Side-chain changes in a minibinder against a GNAT family acetyltransferase

A tryptophan on a short helix near the target's amino terminus is the most distinctive residue of this binding site, a broad aromatic ring next to a run of small alanines. The target is a GNAT family acetyltransferase from Hasllibacter halocynthiae, and the binder is a helical miniprotein of 87 residues. Every structure and binding outcome described here comes from computation, and none from experiment.

Target sequence: MRARIRPFRAADAWTCRRIMYDSIHVGAARHYDRAQRAAWIDSPQPPESWLDRLADHVTLLAEEVTAEADLPVAFGTMRRDGYLDLLFVRPEVIGRGVAGPLLDALEEGVADACPPRFHARASLMARPFLERRGWSVTAEAPQTRTGVTLPAFDMEWIVLGSEDAA

Starting binder sequence: MKRKLSPEDRERLLEMLRAQLAKGGPGGDDLQNLIWLVRQGRDEDAEEVARQVIEDLKLQVSEPRERFREFMERVLAFLEEHMRENQ

Co-folded model of the target and the binder:
Amino acid sequence: MRARIRPFRAADAWTCRRIMYDSIHVGAARHYDRAQRAAWIDSPQPPESWLDRLADHVTLLAEEVTAEADLPVAFGTMRRDGYLDLLFVRPEVIGRGVAGPLLDALEEGVADACPPRFHARASLMARPFLERRGWSVTAEAPQTRTGVTLPAFDMEWIVLGSEDAA
Amino acid sequence: MKRKLSPEDRERLLEMLRAQLAKGGPGGDDLQNLIWLVRQGRDEDAEEVARQVIEDLKLQVSEPRERFREFMERVLAFLEEHMRENQ
């Protein structure tokens, strides 16, 4: 699949929320039951903080290029300290080579801040993807929301050549 | 300084946006985004979104999208005329 990566704009906020919602409620159904998915994200309507969460950090979209339009199919958000906050791909394009280039672009987008490592709290779906890209699990990090426990993992990738960055 | 709509103008803009959304034409996600921002009082962000949507619509030509672009230009004009620094 061919995808174009571009910066987030405020006009994308609603679309990014819908991508996240569908990725969790449809895409994650093999790993999380209905109560877990609802506890993770309960509405396609974004909370009031949503725009700032995306706009205050490096946020990129991946779009499927078609003859009629460029269609957003994924987005991700990385903080300048190397924390991967969000990375979501629409269910229809999972496994079609979108997440890798998007993650590469996010890492490049924060490179001027010279983060000594990239790190995330990864879902059951994200863990194997990040492991294939060289990230390592550092701890189990289950998340409890509204009394529902979501399995998750702290993961990191230490940037080579950053041994002097301290 | 942030520019904001008065409460009265905010409700009038929300009525415009909701009426357009109810027609079911193009731009439904854009209209929901604008309603979401205007309800929060994030009027400068709504103005930026309106500009971005208008720019995107110039790249594609069809009669329903041209009518939607004209609507969006009225939204932008409303915001530009009614947002004030001490509202």

In the starting model, the binder's second helix lays D29, Q32, N33 and W36 against that tryptophan, target W14. Its third helix passes target R9, A10 and A11, while the turn between the two helices faces target L51 and D52. Each design below is made from, and compared with, the best sequence so far, called the template.

1. For the Q60M variant, the predicted binding affinity holds steady. Binder Q60 lies in a loop and only grazes target A69, and methionine brushes target E68 and A69 just as lightly. With so little surface shared, the choice between a polar and a nonpolar side chain appears to matter little. The starting sequence remains the template.

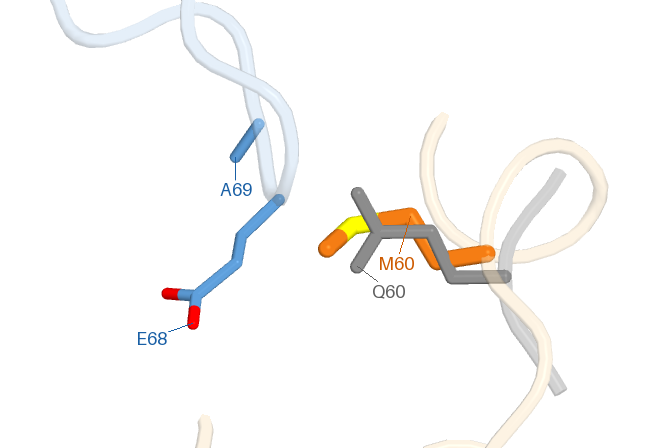
Q60M beside target E68 and A69, with the old side chain in gray, the new one in orange and the target's residues in blue. The close-ups each come from a single predicted structure, whose polar contacts are dashed; the discussion ignores those that don't recur across predictions.

2. The G28E/E66I variant is predicted to be a stronger binder than the template. Position 28, in the second helix, and position 66, in the fourth, make no lasting contact with the target before or after, and binder Q32 actually loses its hydrogen bond to target W14. The contacts therefore do not explain the gain. Replacing glycine may steady the helix that faces the target, but neither change is tested alone. Both pass into the template.

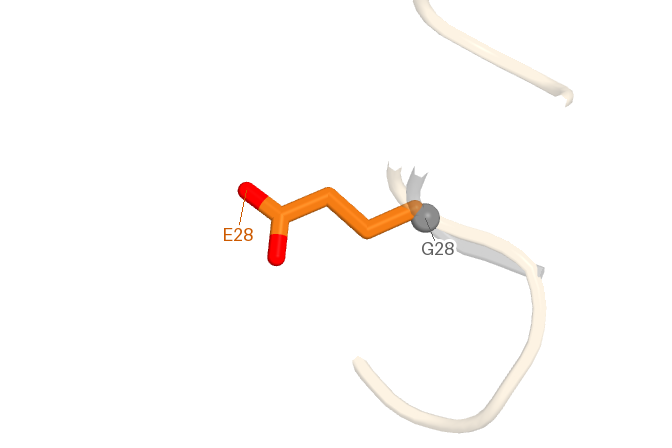
G28E, with no target residue near enough to be drawn.

3. Computed binding strength for the R42L variant seems far lower than for the template. From the loop after the second helix, binder R42 rests against target L51 and forms a salt bridge with target D52. Leucine is shorter and uncharged, so it cannot pair with the aspartate, and it hardly reaches L51. Arginine probably suits this spot because it offers both a long aliphatic stem and a positive tip. R42 is retained.

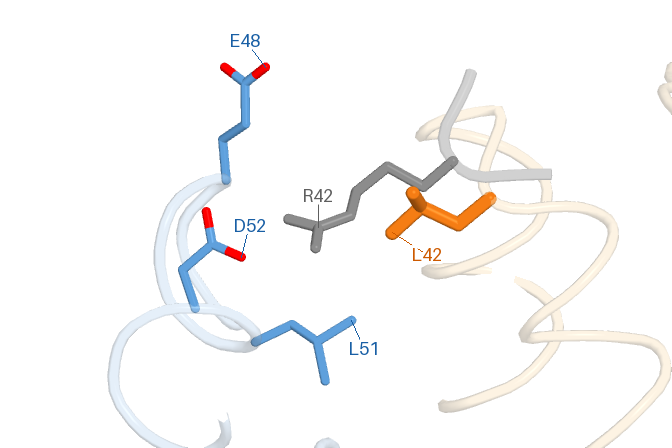
R42L with target E48, L51 and D52.

4. For the V49A variant, the predicted affinity improves. Binder position 49, in the third helix, lies against target A10 and A11 as either valine or alanine. With the smaller residue, binder N33 gains a hydrogen bond to the backbone of target W14, and binder Q52 gains one to the backbone of target A10. A likely reading is that removing valine's branches lets the helices settle closer to the target's main chain. A49 joins the template.

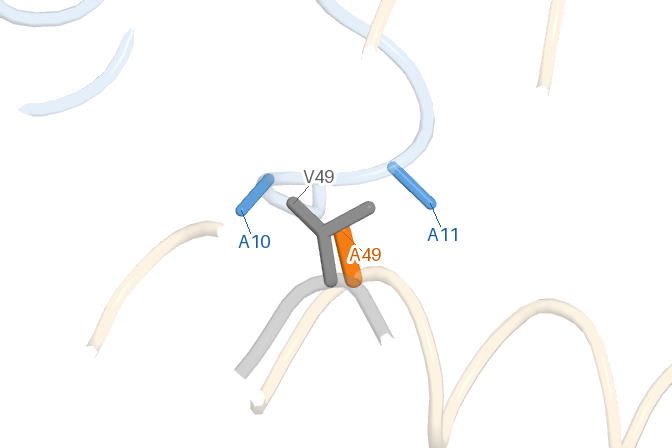
V49A with target A10 and A11.

5. The L37Y variant is modelled as a much weaker binder than the template. Binder L37, in the second helix, only skims target A10 and L51. Tyrosine presses against both and hydrogen-bonds to the A10 backbone, and the binder's E48 also comes to rest on A10. These added contacts do not account for the loss, although the large ring may crowd a closely fitted region. More contact need not mean a better design, and L37 stays.

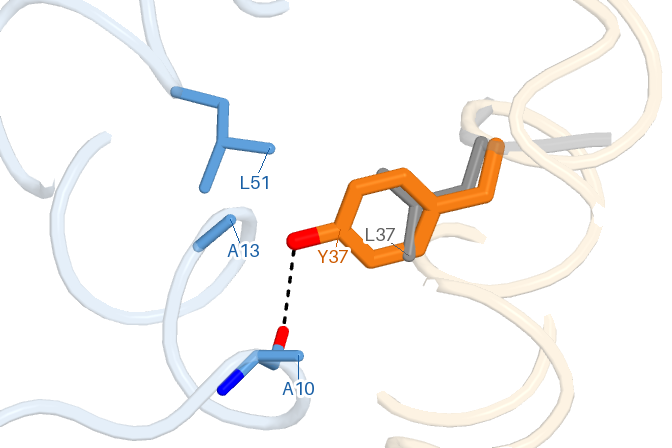
L37Y with target A10, A13 and L51.

6. Predicted binding strength for the L37P/R42K variant seems far lower than for the template. The model cannot place this binder reliably, so nothing can be said about the light touch on target A10 and L51 at position 37, or the salt bridge to target D52 at position 42. Proline tends to break a helix, while lysine keeps arginine's charge but lacks its broad hydrogen-bonding head. Either could contribute, and both are discarded.

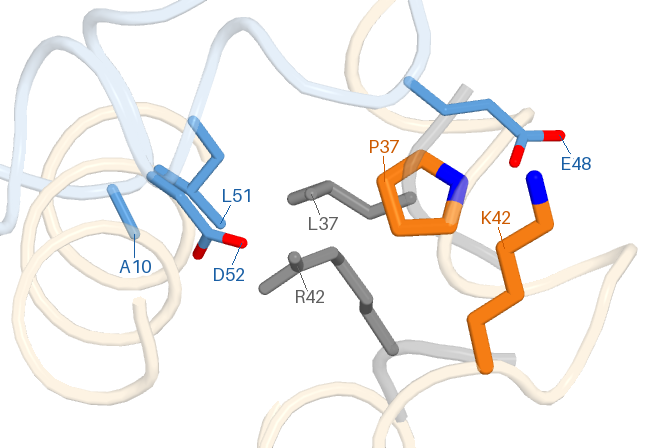
L37P/R42K laid onto the template's pose, with target A10, E48, L51 and D52.

7. For the N33V/W36L variant, the computed affinity declines sharply. In the template, binder N33 lies on target W14 and hydrogen-bonds to the backbone of A10, A11 and W14. Binder W36 nestles among target A13, W14, P46, W50 and L51 and bonds to the P46 backbone. The variant yields no dependable bound arrangement. Neither new side chain can form hydrogen bonds, and leucine covers much less area than an indole ring, though the blame cannot be divided between them. The template is unchanged.

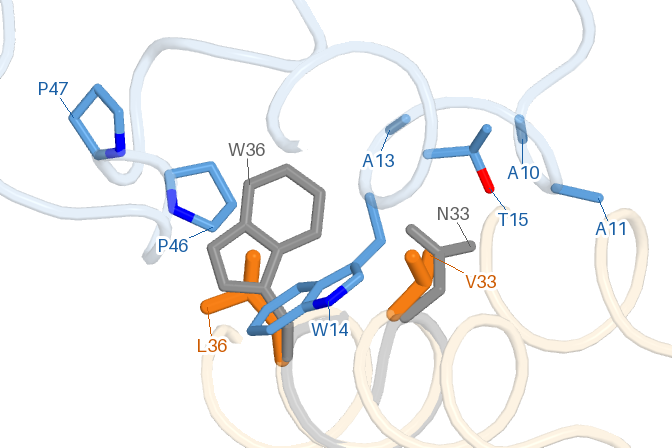
N33V/W36L superimposed on the template's pose, with target A10, A11, A13, W14, T15, P46 and P47.

8. The D45M/R65E variant is expected to be a far weaker binder than the template. Methionine at position 45, in the third helix, meets target L51 as aspartate did, but binder R42 no longer leans on that leucine. In the fourth helix, R65E gives up a faint contact with target E68 and puts a like charge in its place. The aspartate may have helped to position R42, or the charge reversal may be unfavorable; this design cannot separate the two. Neither change is kept.

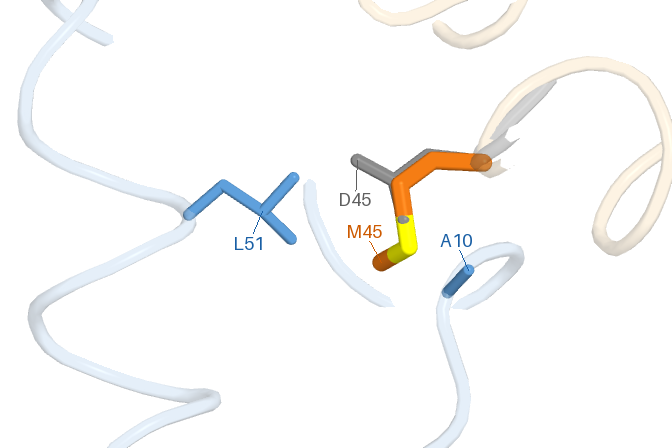
D45M with target A10 and L51.

9. Modelled binding strength for the Q32A/D56E variant seems much lower than for the template. Alanine at binder position 32 still touches target W14, albeit with less side chain than glutamine. In the third helix, binder D56 forms a salt bridge with target R9, whereas the longer glutamate loses it and merely brushes target R6. Binder Q52 also loses its bond to the target A10 backbone. Preserving a charge evidently does not guarantee its pairing, but the alanine may share responsibility for the drop. Both changes are set aside.

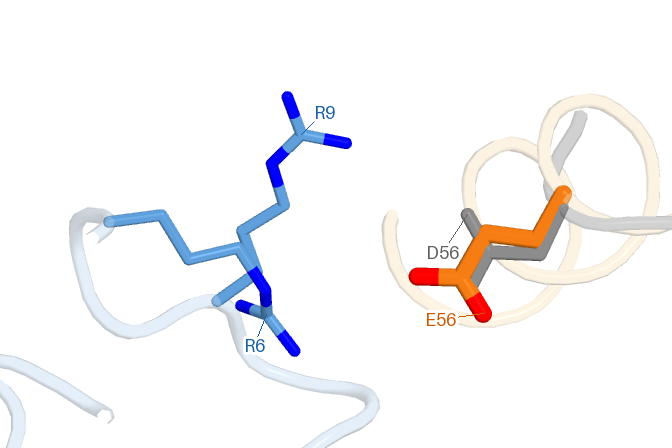
D56E with target R6 and R9.

10. For the Q40I/M72I variant, the predicted affinity improves. At the end of the binder's second helix, isoleucine lies against target E48 just as glutamine did. Position 72, in the fourth helix, stays clear of the target with either residue. Isoleucine may fit the nonpolar stem of the glutamate better, or I72 may help the binder's own packing, but the contacts do not settle the matter. The template takes on both changes.

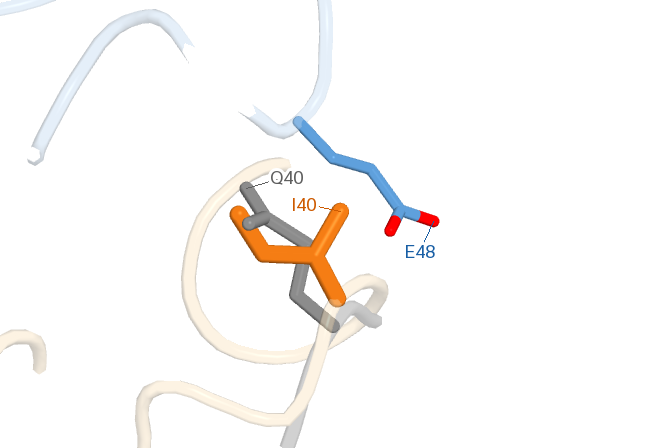
Q40I with target E48.

11. The E28R/A49V variant is predicted to be a weaker binder than the template. Position 28 remains away from the target, and the restored valine again meets target A10 and A11. Binder Q32 regains its hydrogen bond to target W14, but N33 loses its bond to the W14 backbone and R42 slips off target L51. The N33 bond thus appears with alanine in design 4 and disappears with valine here, which supports a preference for a small residue, although E28R may also contribute. E28 and A49 remain.

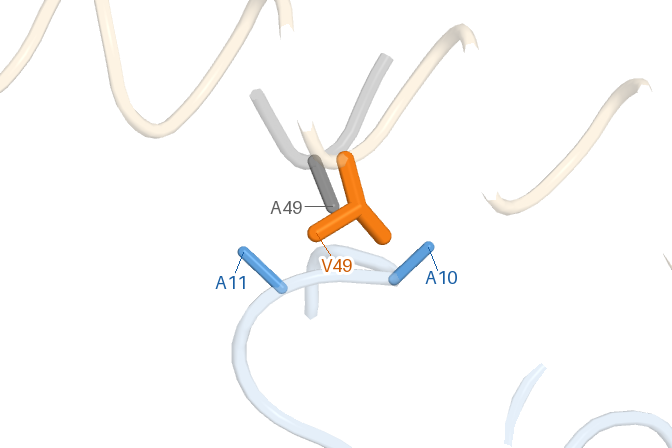
A49V with target A10 and A11.

12. Computed binding strength for the E48K/Q52K variant seems far lower than for the template. Both changes fall in the binder's third helix, where E48 has no stable target contact and Q52 lies along target R9 and A11, hydrogen-bonding to the A11 backbone. The variant cannot be positioned on the target with confidence. Added positive charge near target R9 and the loss of the glutamine amide are both plausible causes. Neither lysine is adopted.

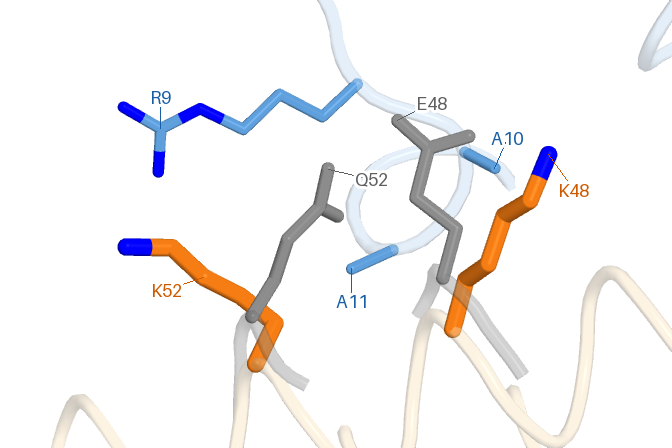
E48K/Q52K placed on the template's pose, with target R9, A10 and A11.

13. For the N33S/I40Q variant, the predicted affinity falls steeply. Serine at binder position 33 keeps the hydrogen bond to the target A11 backbone, but loses asparagine's bonds to A10 and W14 as well as its packing on W14. Glutamine at position 40 still meets target E48. A short hydroxyl side chain seems unable to stand in for the amide, though this design also undoes part of design 10, so the loss cannot be assigned to serine alone. N33 and I40 are retained.

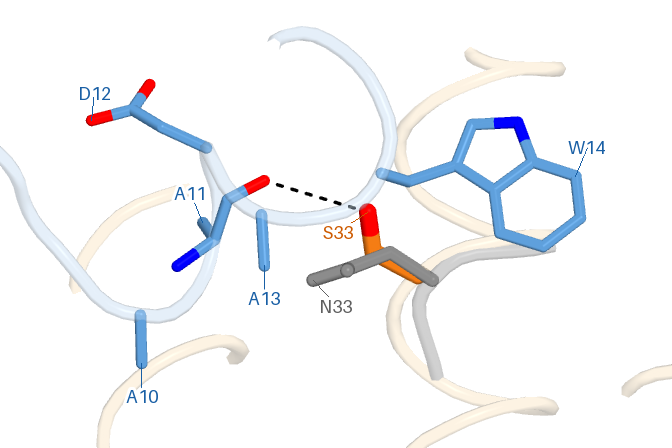
N33S with target A10, A11, D12, A13 and W14.

14. The Q52V variant is modelled as a much weaker binder than the template. Valine still lies against target R9 and A11, but it cannot make glutamine's hydrogen bond to the A11 backbone, and binder A49 loses contact with target A10. Because this change is made alone, it points directly to position 52, where a long side chain with a neutral polar tip appears to be needed. Q52 stays.

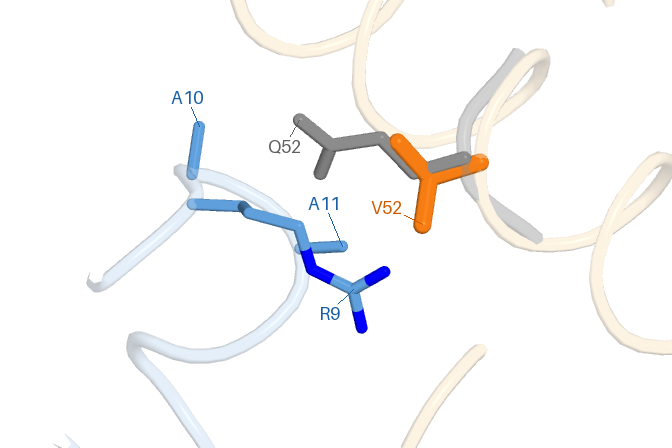
Q52V with target R9, A10 and A11.

15. Predicted binding strength for the D29V/A49Y variant seems far lower than for the template. In the template, binder D29 flanks target W14 and A49 sits against target A10 and A11; for the variant, no trustworthy complex emerges. Tyrosine may well be too bulky where even valine appears less suitable than alanine, but an effect of D29V cannot be excluded. Neither change is carried forward.

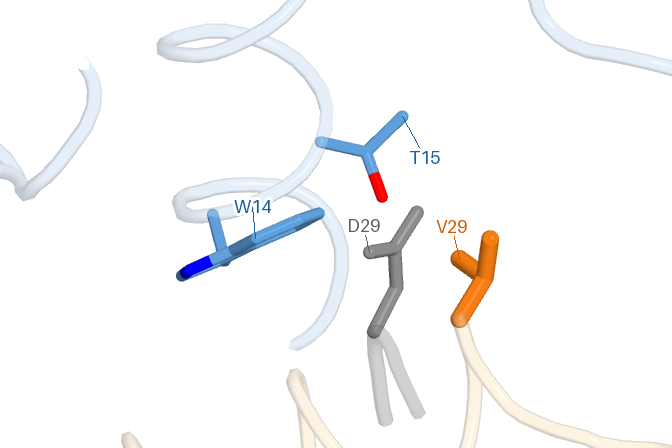
D29V with target W14 and T15.

The best sequence overall is that of design 10, which carries G28E, Q40I, V49A, E66I and M72I. It is predicted to bind far better than the starting design, and its interface is modelled with confidence.

Final binder sequence: MKRKLSPEDRERLLEMLRAQLAKGGPGEDDLQNLIWLVRIGRDEDAEEAARQVIEDLKLQVSEPRIRFREFIERVLAFLEEHMRENQ

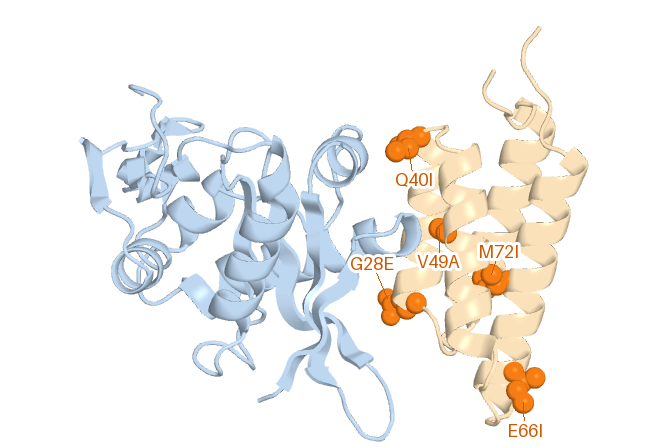
The final complex, with the target in pale blue, the binder in pale orange and the side chains that differ from the start as orange spheres.

The predictions favor a binder that surrounds target W14 and satisfies the exposed backbone beside it. Binder W36 supplies a large aromatic group among target A13, W14, P46, W50 and L51, while D29 and Q32 flank the W14 ring, although none of these is tested alone. Neutral amides at N33 and Q52 bond to the target's main chain, and a small residue at position 49 appears to let them approach. At the edge, the models favor R42 reaching across target L51 to D52, with D45 alongside and isoleucine at position 40 against target E48. The salt bridge from binder D56 to target R9 is absent from the final model, so its importance is uncertain.

The predictions argue against bulk at binder positions 37 and 49, proline within the second helix, shortened or nonpolar replacements for the amides, added positive charge near target R9, and loss of the arginine that pairs with target D52.